# Designing an antibody against FliW

The target is the bacterial flagellar assembly factor FliW: MKIDIEHFGLKDVPVDPETVFTFADGVAGFVDCKRFKVFHEEGKPTVFWLQSLDDPSVMFPIVAPETLDLEYQIELADTDCALLGLERAEDAVVVVIVYRDEAEGGKIAANTRSPIILNPINRRAMQKVLQEVHPTLLYRAR

The starting antibody Fv, numbered sequentially along each chain: VH: DVQLQESGPSLVKPSQTLSLTCSVTGDSVTSNDWSWIRKFPGNRLEYMGFVFLIGRALYNPSLKSRISITRDTSKNQYYLDLNSVTTEDTATYYCANGPFEYWGQGTLVTVSA VL: DIVLTQSPATLSVTPGNSVSLSCRASQSVDDFLHWYQQKSHESPRLLIKYASTLLSGIPSRFSGSGSGTDFTLSINSVETEDFGMYFCQQNGRGPFTFGGGTKLEIK

Structure prediction before any mutation:
Amino acid sequence: MKIDIEHFGLKDVPVDPETVFTFADGVAGFVDCKRFKVFHEEGKPTVFWLQSLDDPSVMFPIVAPETLDLEYQIELADTDCALLGLERAEDAVVVVIVYRDEAEGGKIAANTRSPIILNPINRRAMQKVLQEVHPTLLYRAR
Amino acid sequence: DVQLQESGPSLVKPSQTLSLTCSVTGDSVTSNDWSWIRKFPGNRLEYMGFVFLIGRALYNPSLKSRISITRDTSKNQYYLDLNSVTTEDTATYYCANGPFEYWGQGTLVTVSA
Amino acid sequence: DIVLTQSPATLSVTPGNSVSLSCRASQSVDDFLHWYQQKSHESPRLLIKYASTLLSGIPSRFSGSGSGTDFTLSINSVETEDFGMYFCQQNGRGPFTFGGGTKLEIK
Repeated sequence: MKIDIEHFGLKDVPVDPETVFTFADGVAGFVDCKRFKVFHEEGKPTVFWLQSLDDPSVMFPIVAPETLDLEYQIELADTDCALLGLERAEDAVVVVIVYRDEAEGGKIAANTRSPIILNPINRRAMQKVLQEVHPTLLYRAR
Repeated sequence: DVQLQESGPSLVKPSQTLSLTCSVTGDSVTSNDWSWIRKFPGNRLEYMGFVFLIGRALYNPSLKSRISITRDTSKNQYYLDLNSVTTEDTATYYCANGPFEYWGQGTLVTVSA
Repeated sequence: DIVLTQSPATLSVTPGNSVSLSCRASQSVDDFLHWYQQKSHESPRLLIKYASTLLSGIPSRFSGSGSGTDFTLSINSVETEDFGMYFCQQNGRGPFTFGGGTKLEIK
């Protein structure tokens, strides 16, 4: 299949359908965007992009929590595991959406209350809104 | 086009670690998922695991945490480590991309005392 | 784990005749069922993905059908290069699993 990626001005980018993640309930604020591709820019191996296949203008920067020295536990309910088709908790991959926090001098900040949970085995995903999150370390800009 | 090539020892003693390398050309190890699959005597195929493009490895539970799949982006290679092998781990080992369209030629590893 | 049961285990056929190979899953895998051919001393070759999608470069005499739990690989007018092992594989549920294979051999 082929997609457009408006943020980078790319058209007809080939995408293997087996690599596309399905978000049954979409992402917060974008509930109609249910299919996403994860990729990175050449030469930028630590920041990834979550690109919608339903709306070419919708894209989120994501990182692994370890990249920000974040260490927290996420408890998945049975309904979350059913939505993700998770058979084992260790099969889940957690990423967080990042943004530049202008109020903190342009530091990179993370949405730690609403992580993205990926199951790369069956390509199901969700955004989970956490009731309480206490990250042990905040990311600091370099 | 994409090519994969396995390398490593053909003979490993029981209780040792089996270590294999897959060299990838025509694609980047950071742009795809990369898998290890093995074929036992008697034509039984077993999916062992893969490294997801973000870098996290996911494994077949049957290997009971004795498996490790890692990658080296500078060499464009990924690796299999299988700990505490027994003769039941004797198989032909293949590397493959995520949708299993491109396979290495396979390497026979014999585990023998 | 999803068990894929292939039948028959061995299928003897005269070239020019048509055959069907069965793969049955222990639970539904939707369309996430793929077919491979493996000849002696070669690596597996993907023939069909998502139950019915023929890969580029694979002869049109190969076709796949089914969904859910029951899947079929058909070969119309078998040719001598078609003899070998055929495997189904699912990636609808973790872990990914393969069928036990069907050996297609000359009668």

All structures here, and all gains, losses and ties in binding, are computed rather than measured.

## 1. What do heavy D33N, heavy F50Y and light G94A do together?

Heavy D33 forms a salt bridge with target R123, and heavy F50 rests against target P120 and I121. Light G94 grazes target E87 and I121.

Result: The design is predicted to bind much more weakly, with no reliable placement on FliW. Removing the charge at heavy 33 may hurt, but the replacements cannot be judged separately.

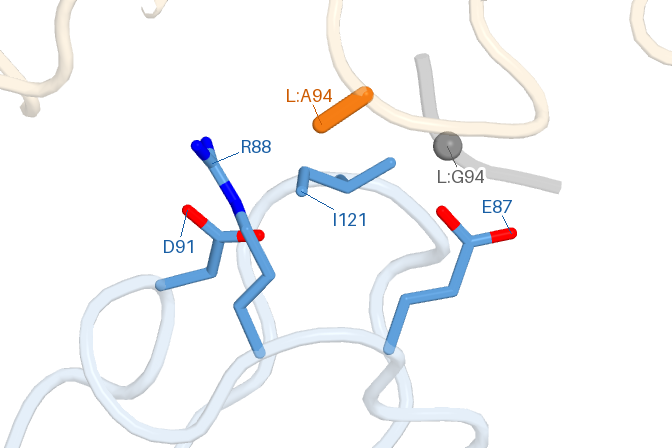
Light G94A near target E87, R88, D91 and I121, with the old side chain gray, the new one orange and target residues blue. Each close-up shows one of several predicted models, with close polar atoms joined by dashes; the description keeps to bonds found in a majority of the models.

## 2. How about heavy T30S, D33N and L53F?

Heavy T30 hydrogen-bonds to target H40, heavy D33 pairs with target R123, and heavy L53 touches target V38.

Result: Predicted binding is again far weaker, and the complex is uncertain. The shared D33N is a suspect, though neither design isolates it.

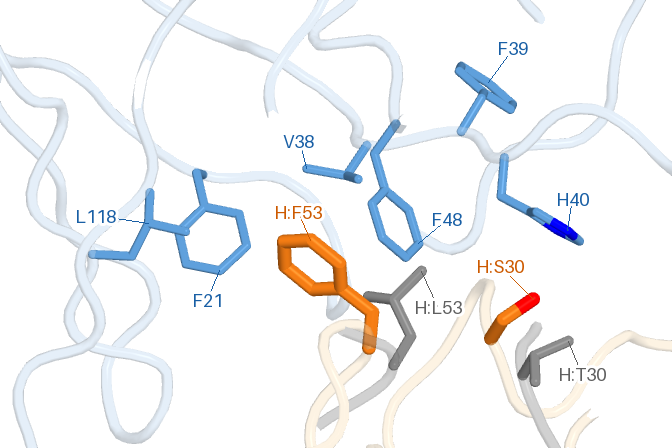
Heavy L53F and T30S near target V38, H40 and F48.

## 3. What follows from heavy L58R, light Y50Q and light G92R?

Heavy L58 sits against target D91, P120 and I121. Light Y50 contacts target E18, while light G92 brushes target N122.

Result: This design is expected to bind much more weakly and has no dependable modelled position. One possible cause is putting a long, charged arginine beside nonpolar P120 and I121.

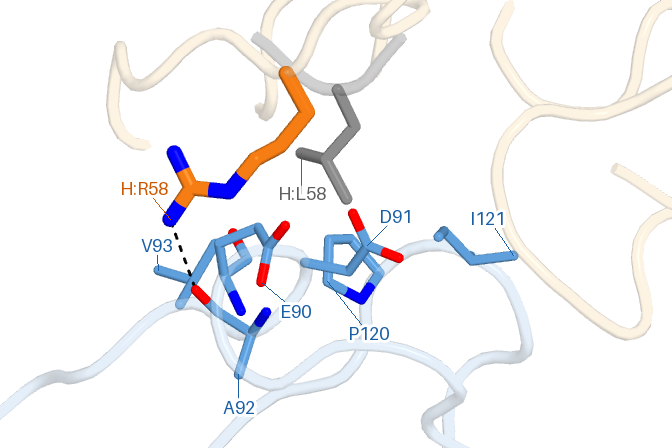
Heavy L58R near target D91, P120 and I121.

## 4. What does heavy F52V change?

The heavy F52 ring nestles among target F21, V93, L118 and P120.

Result: This single replacement is predicted to bind more weakly and leaves the docking uncertain. Valine is probably too small to cover that hydrophobic patch. The starting design remains the current lead.

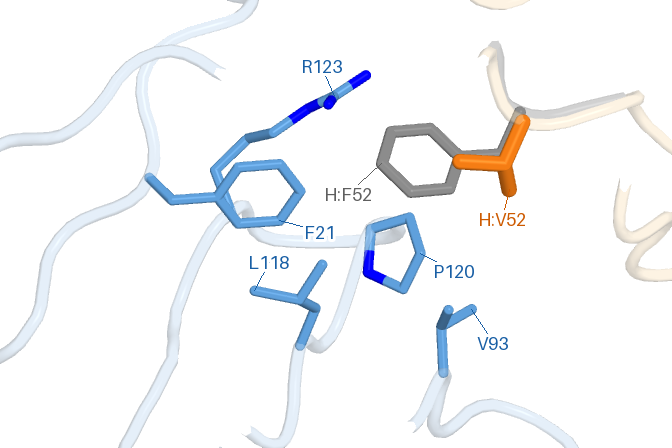
Heavy F52V near target F21, V93, L118 and P120.

## 5. Does branching matter in heavy L58I?

Heavy L58 touches target D91, P120 and I121. Isoleucine is the same size but branches nearer the backbone.

Result: The design is predicted to bind more tightly and becomes the current lead. Heavy I58 contacts D91 and I121, and heavy K64 gains a salt bridge with target E90. The new shape may let this edge of the antibody settle better.

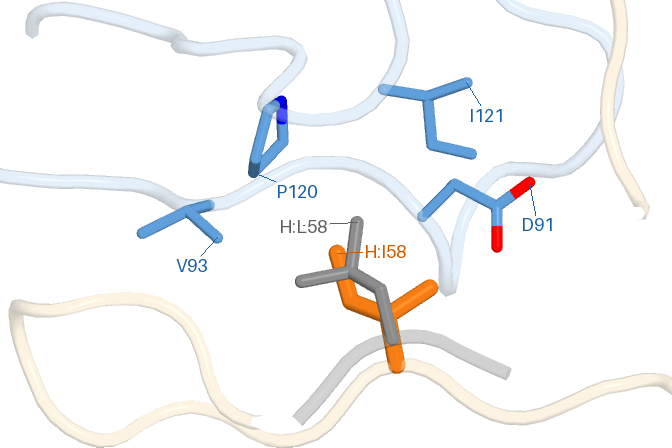
Heavy L58I near target D91, P120 and I121.

## 6. What comes of heavy L53M, heavy I58V and light N91V?

In the current lead, heavy L53 meets target V38 and F48, and heavy I58 meets target D91 and I121. Light N91 just reaches I121.

Result: Modelled binding is much weaker, although all three positions keep their partners. Heavy R56 loses a hydrogen bond to the target E90 backbone, and heavy E101 approaches the similarly charged target E18. These shifts may contribute, but do not clearly explain so large a drop.

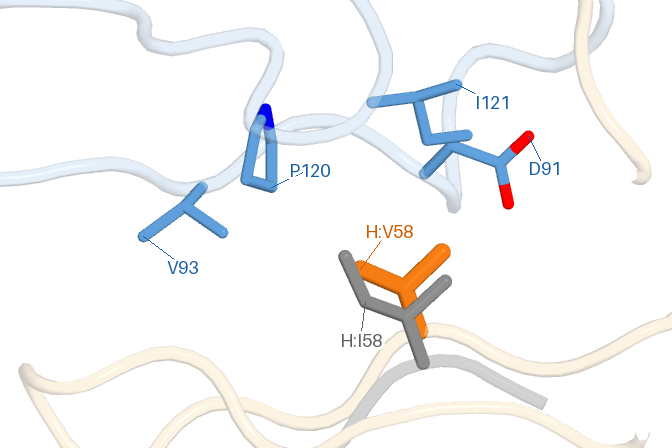
Heavy I58V near target D91, P120 and I121.

## 7. What about heavy I54R with light Y50K, P95V and F96Y?

Heavy I54 lies against target F48, light Y50 against target E18, and light F96 against target I121. Light P95 has no consistent partner.

Result: The combination is predicted to bind far more weakly, without a trustworthy arrangement on FliW. Arginine may suit the nonpolar surface around F48 poorly, though any of the replacements could contribute.

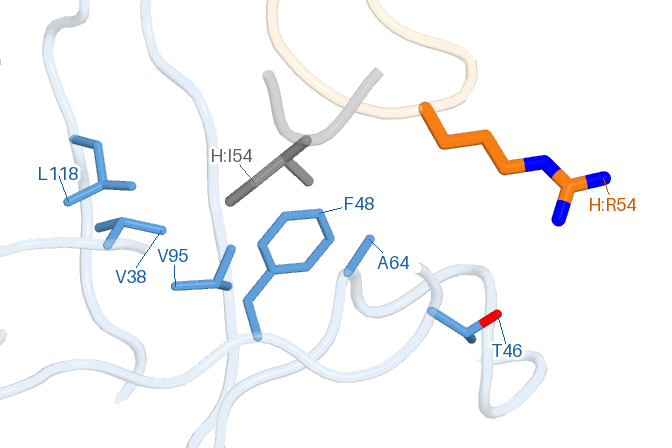
Heavy I54R laid onto the earlier design's pose, near target V38, F48, V95 and L118.

## 8. How does light K49W fare?

Light K49, a framework residue, forms a salt bridge with target E18.

Result: Predicted binding is about the same, so lysine stays. Tryptophan leans against E18, and its broad surface may offset the lost charge pair.

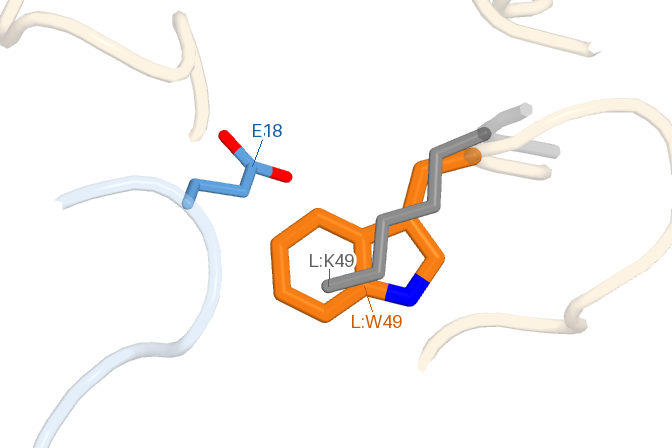
Light K49W beside target E18.

## 9. What is the effect of heavy I54L?

Heavy I54 presses against the ring of target F48.

Result: The design is expected to bind about as tightly as the current lead and is not adopted. Leucine keeps the F48 contact, suggesting that either branching pattern fits here.

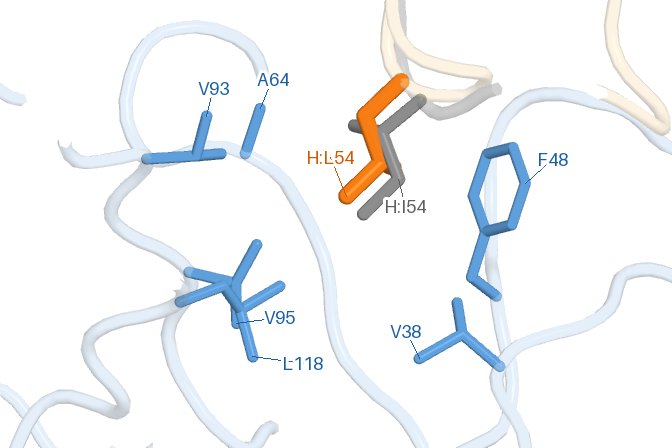
Heavy I54L near target V38, F48 and V93.

## 10. What happens with light P95S?

Light P95, in CDR-L3, makes no steady contact with FliW.

Result: This design is predicted to bind much more tightly and takes over as the current lead. Serine only skims target R88, D91 and I121. Elsewhere, light D1 gains a salt bridge with R88, despite nearing acidic target E87, and light D30 gains one with target R124. Removing proline's backbone constraint may let the light chain sit more favorably.

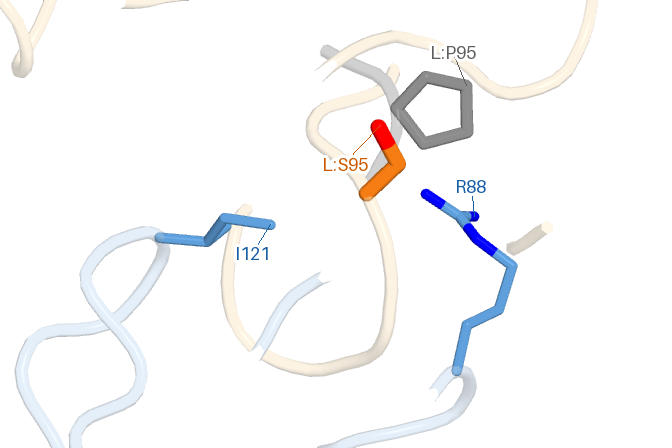
Light P95S near target R88 and I121.

## 11. Where do light F32Y, L55V and S95P take binding?

Light F32 contacts target N122 and R124, and light L55 has no regular partner. Light S95 skims target R88, D91 and I121.

Result: The design is predicted to bind more weakly. Light Y32 adds a hydrogen bond to R124, but light D1 loses its salt bridge with R88, and light G94 loses a backbone hydrogen bond with target G85. Given design 10, the returning proline is the likeliest cause.

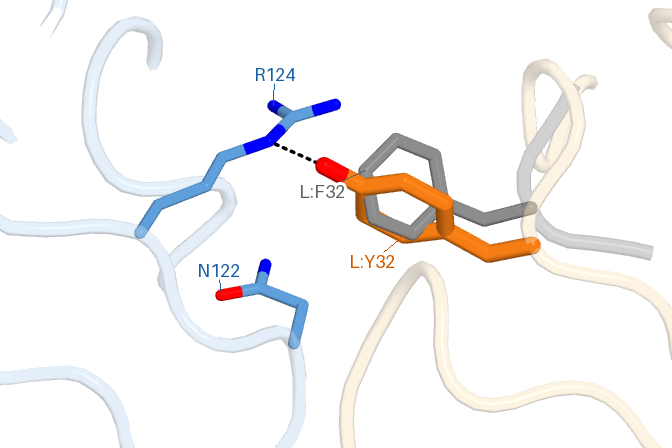
Light F32Y beside target N122 and R124.

## 12. How do heavy L53I, heavy R56K and light F32Y combine?

Heavy L53 touches target V38, heavy R56 touches target V93, and light F32 lies against target N122 and R124.

Result: Tighter binding is predicted, and all three replacements enter the current lead. Those contacts persist, while heavy K56 hydrogen-bonds to the target A92 backbone and light Y32 to R124. The added polar contacts may help, but the credit cannot be divided.

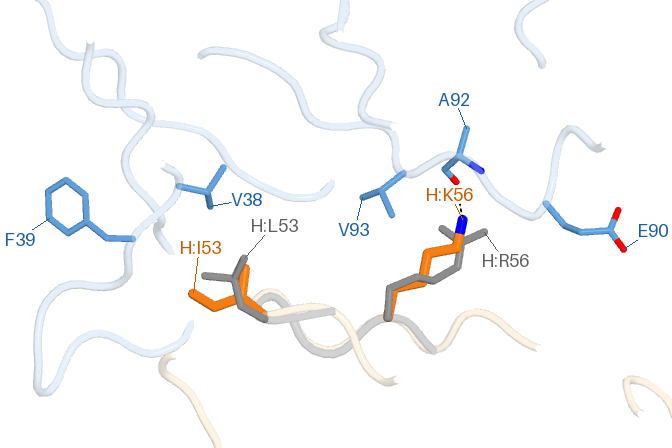
Heavy R56K and L53I near target V38, A92 and V93.

## 13. What do heavy A57T and F100L do alongside light D30E and F96L?

Neither heavy A57 nor heavy F100 consistently touches FliW. Light D30 pairs with target R124, and light F96 rests on target I121.

Result: The set is predicted to bind more tightly and becomes the current lead. Light E30 keeps the salt bridge, light L96 only grazes I121, and the heavy replacements remain out of steady contact. Heavy E101 and light Y50 now touch target E18, so the benefit may come indirectly from loop adjustments.

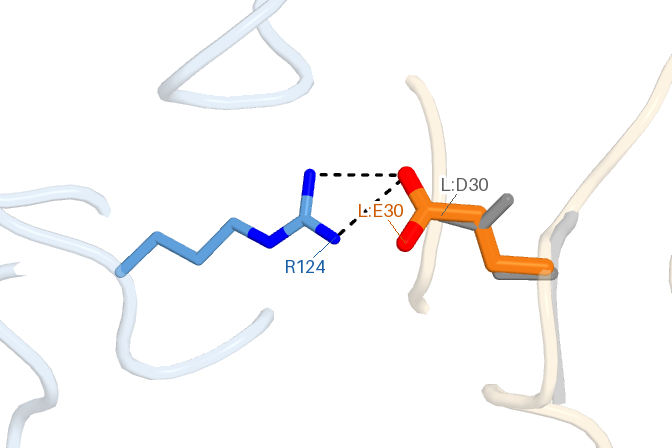
Light D30E beside target R124.

## 14. Does heavy E101Q make a difference?

Heavy E101 touches target E18 and sits near the negative charge of target D16.

Result: Computed binding is essentially unchanged, and glutamate stays. Glutamine has no steady target contact, so relief from repulsion may be balanced by the lost contact with E18.

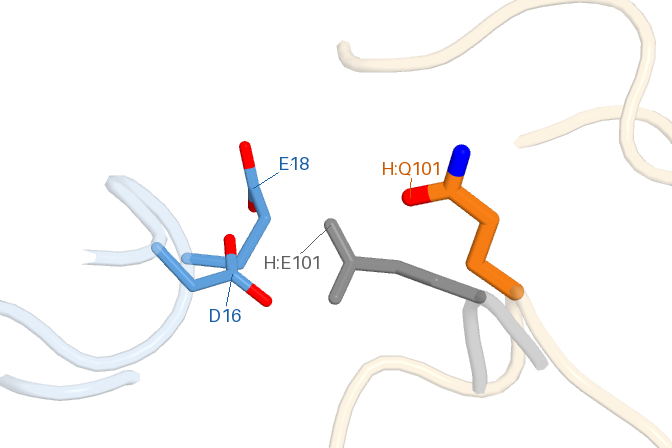
Heavy E101Q near target D16 and E18.

## 15. What if heavy I54L, heavy E101Q and light Y32F come together?

Heavy I54 contacts target F48 and V93, and heavy E101 lies by target D16 and E18. Light Y32 touches target N122 and hydrogen-bonds to target R124.

Result: The design is predicted to bind about equally well, so the current lead stands. Heavy L54 keeps only F48, which heavy I53 now also reaches, and heavy Q101 loses steady contact. Light F32 retains both neighbors without the hydrogen bond, suggesting that the hydroxyl is dispensable in this setting.

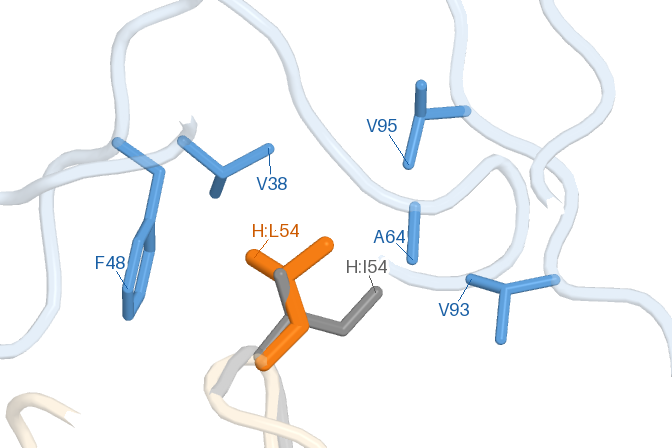
Heavy I54L near target V38, F48 and V93.

## 16. How does light N91R compare?

Light N91 rests against target I121 and hydrogen-bonds to its backbone.

Result: Predicted binding holds level, and asparagine is retained. Arginine makes the same contacts, while light K49 no longer lies against target E18. The I121 backbone seems to accept either polar partner.

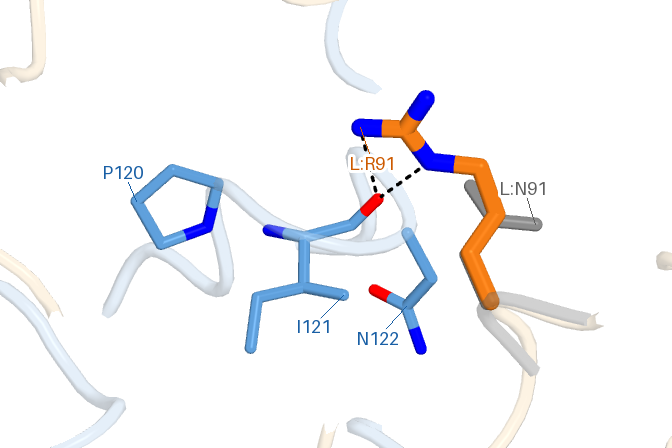
Light N91R near target P120, I121 and N122.

## 17. What do heavy D33N, I53F, I58V and P99V produce?

Heavy D33 pairs with target R123, and heavy I53 touches target V38. Heavy I58 meets target D91 and P120, and heavy P99 meets target E18.

Result: The design is predicted to bind much more weakly. Heavy N33 exchanges the salt bridge for a backbone hydrogen bond with E18, and light Y50 loses its hydrogen bond to E18. Heavy F53 adds target F48, heavy V58 trades P120 for target I121, and heavy V99 keeps E18. The missing salt bridge is a plausible cause, but I53F and I58V also echo earlier weak combinations.

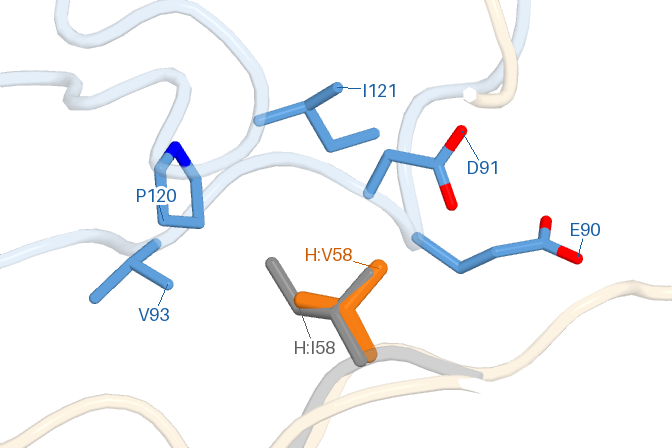
Heavy I58V near target D91, P120 and I121.

## The final design

Design 13 is the best overall, with a confidently modelled interface and much tighter predicted binding than the start. It carries heavy L53I, R56K, A57T, L58I and F100L, plus light D30E, F32Y, P95S and F96L.

Its sequence: VH: DVQLQESGPSLVKPSQTLSLTCSVTGDSVTSNDWSWIRKFPGNRLEYMGFVFIIGKTIYNPSLKSRISITRDTSKNQYYLDLNSVTTEDTATYYCANGPLEYWGQGTLVTVSA VL: DIVLTQSPATLSVTPGNSVSLSCRASQSVEDYLHWYQQKSHESPRLLIKYASTLLSGIPSRFSGSGSGTDFTLSINSVETEDFGMYFCQQNGRGSLTFGGGTKLEIK

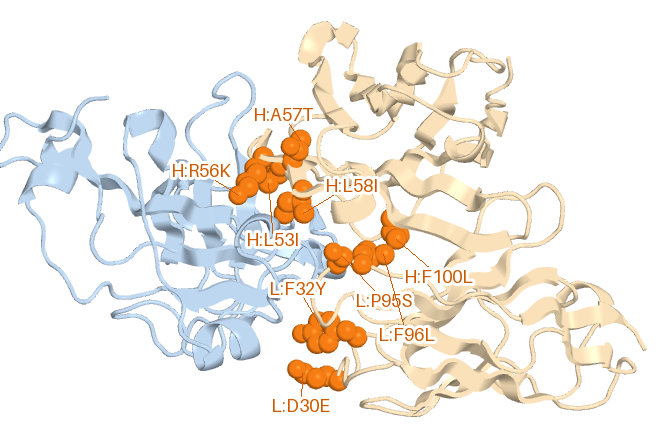
The final complex, with FliW pale blue, the antibody pale orange and side chains that differ from the start shown as orange spheres.

## What FliW wants from a binder

The predictions favor a hydrophobic center supplied by CDR-H2. Heavy F52 covers target F21, V93, L118 and P120, with heavy F50 beside it on P120 and I121. Aliphatic side chains at heavy 53 and 54 suit target V38 and F48, and isoleucine is preferred over leucine at heavy 58.

Around that center, they favor polar partners: heavy T30 for target H40, aspartate at heavy 33 for target R123, and an acid at light 30 and an aromatic ring at light 32 for target R124. Serine at light 95, which hydrogen-bonds to target R88 in the final model, gives the largest predicted gain from a lone replacement. Light 49, light 91 and heavy 101 tolerate some variation.

The clearest things to avoid, on these predictions, are shrinking heavy F52 to valine and placing proline at light 95. Heavy D33N, phenylalanine at heavy 53, valine at heavy 58 and arginine at heavy 54 or 58 also warrant caution, although each appears only in combination with other replacements.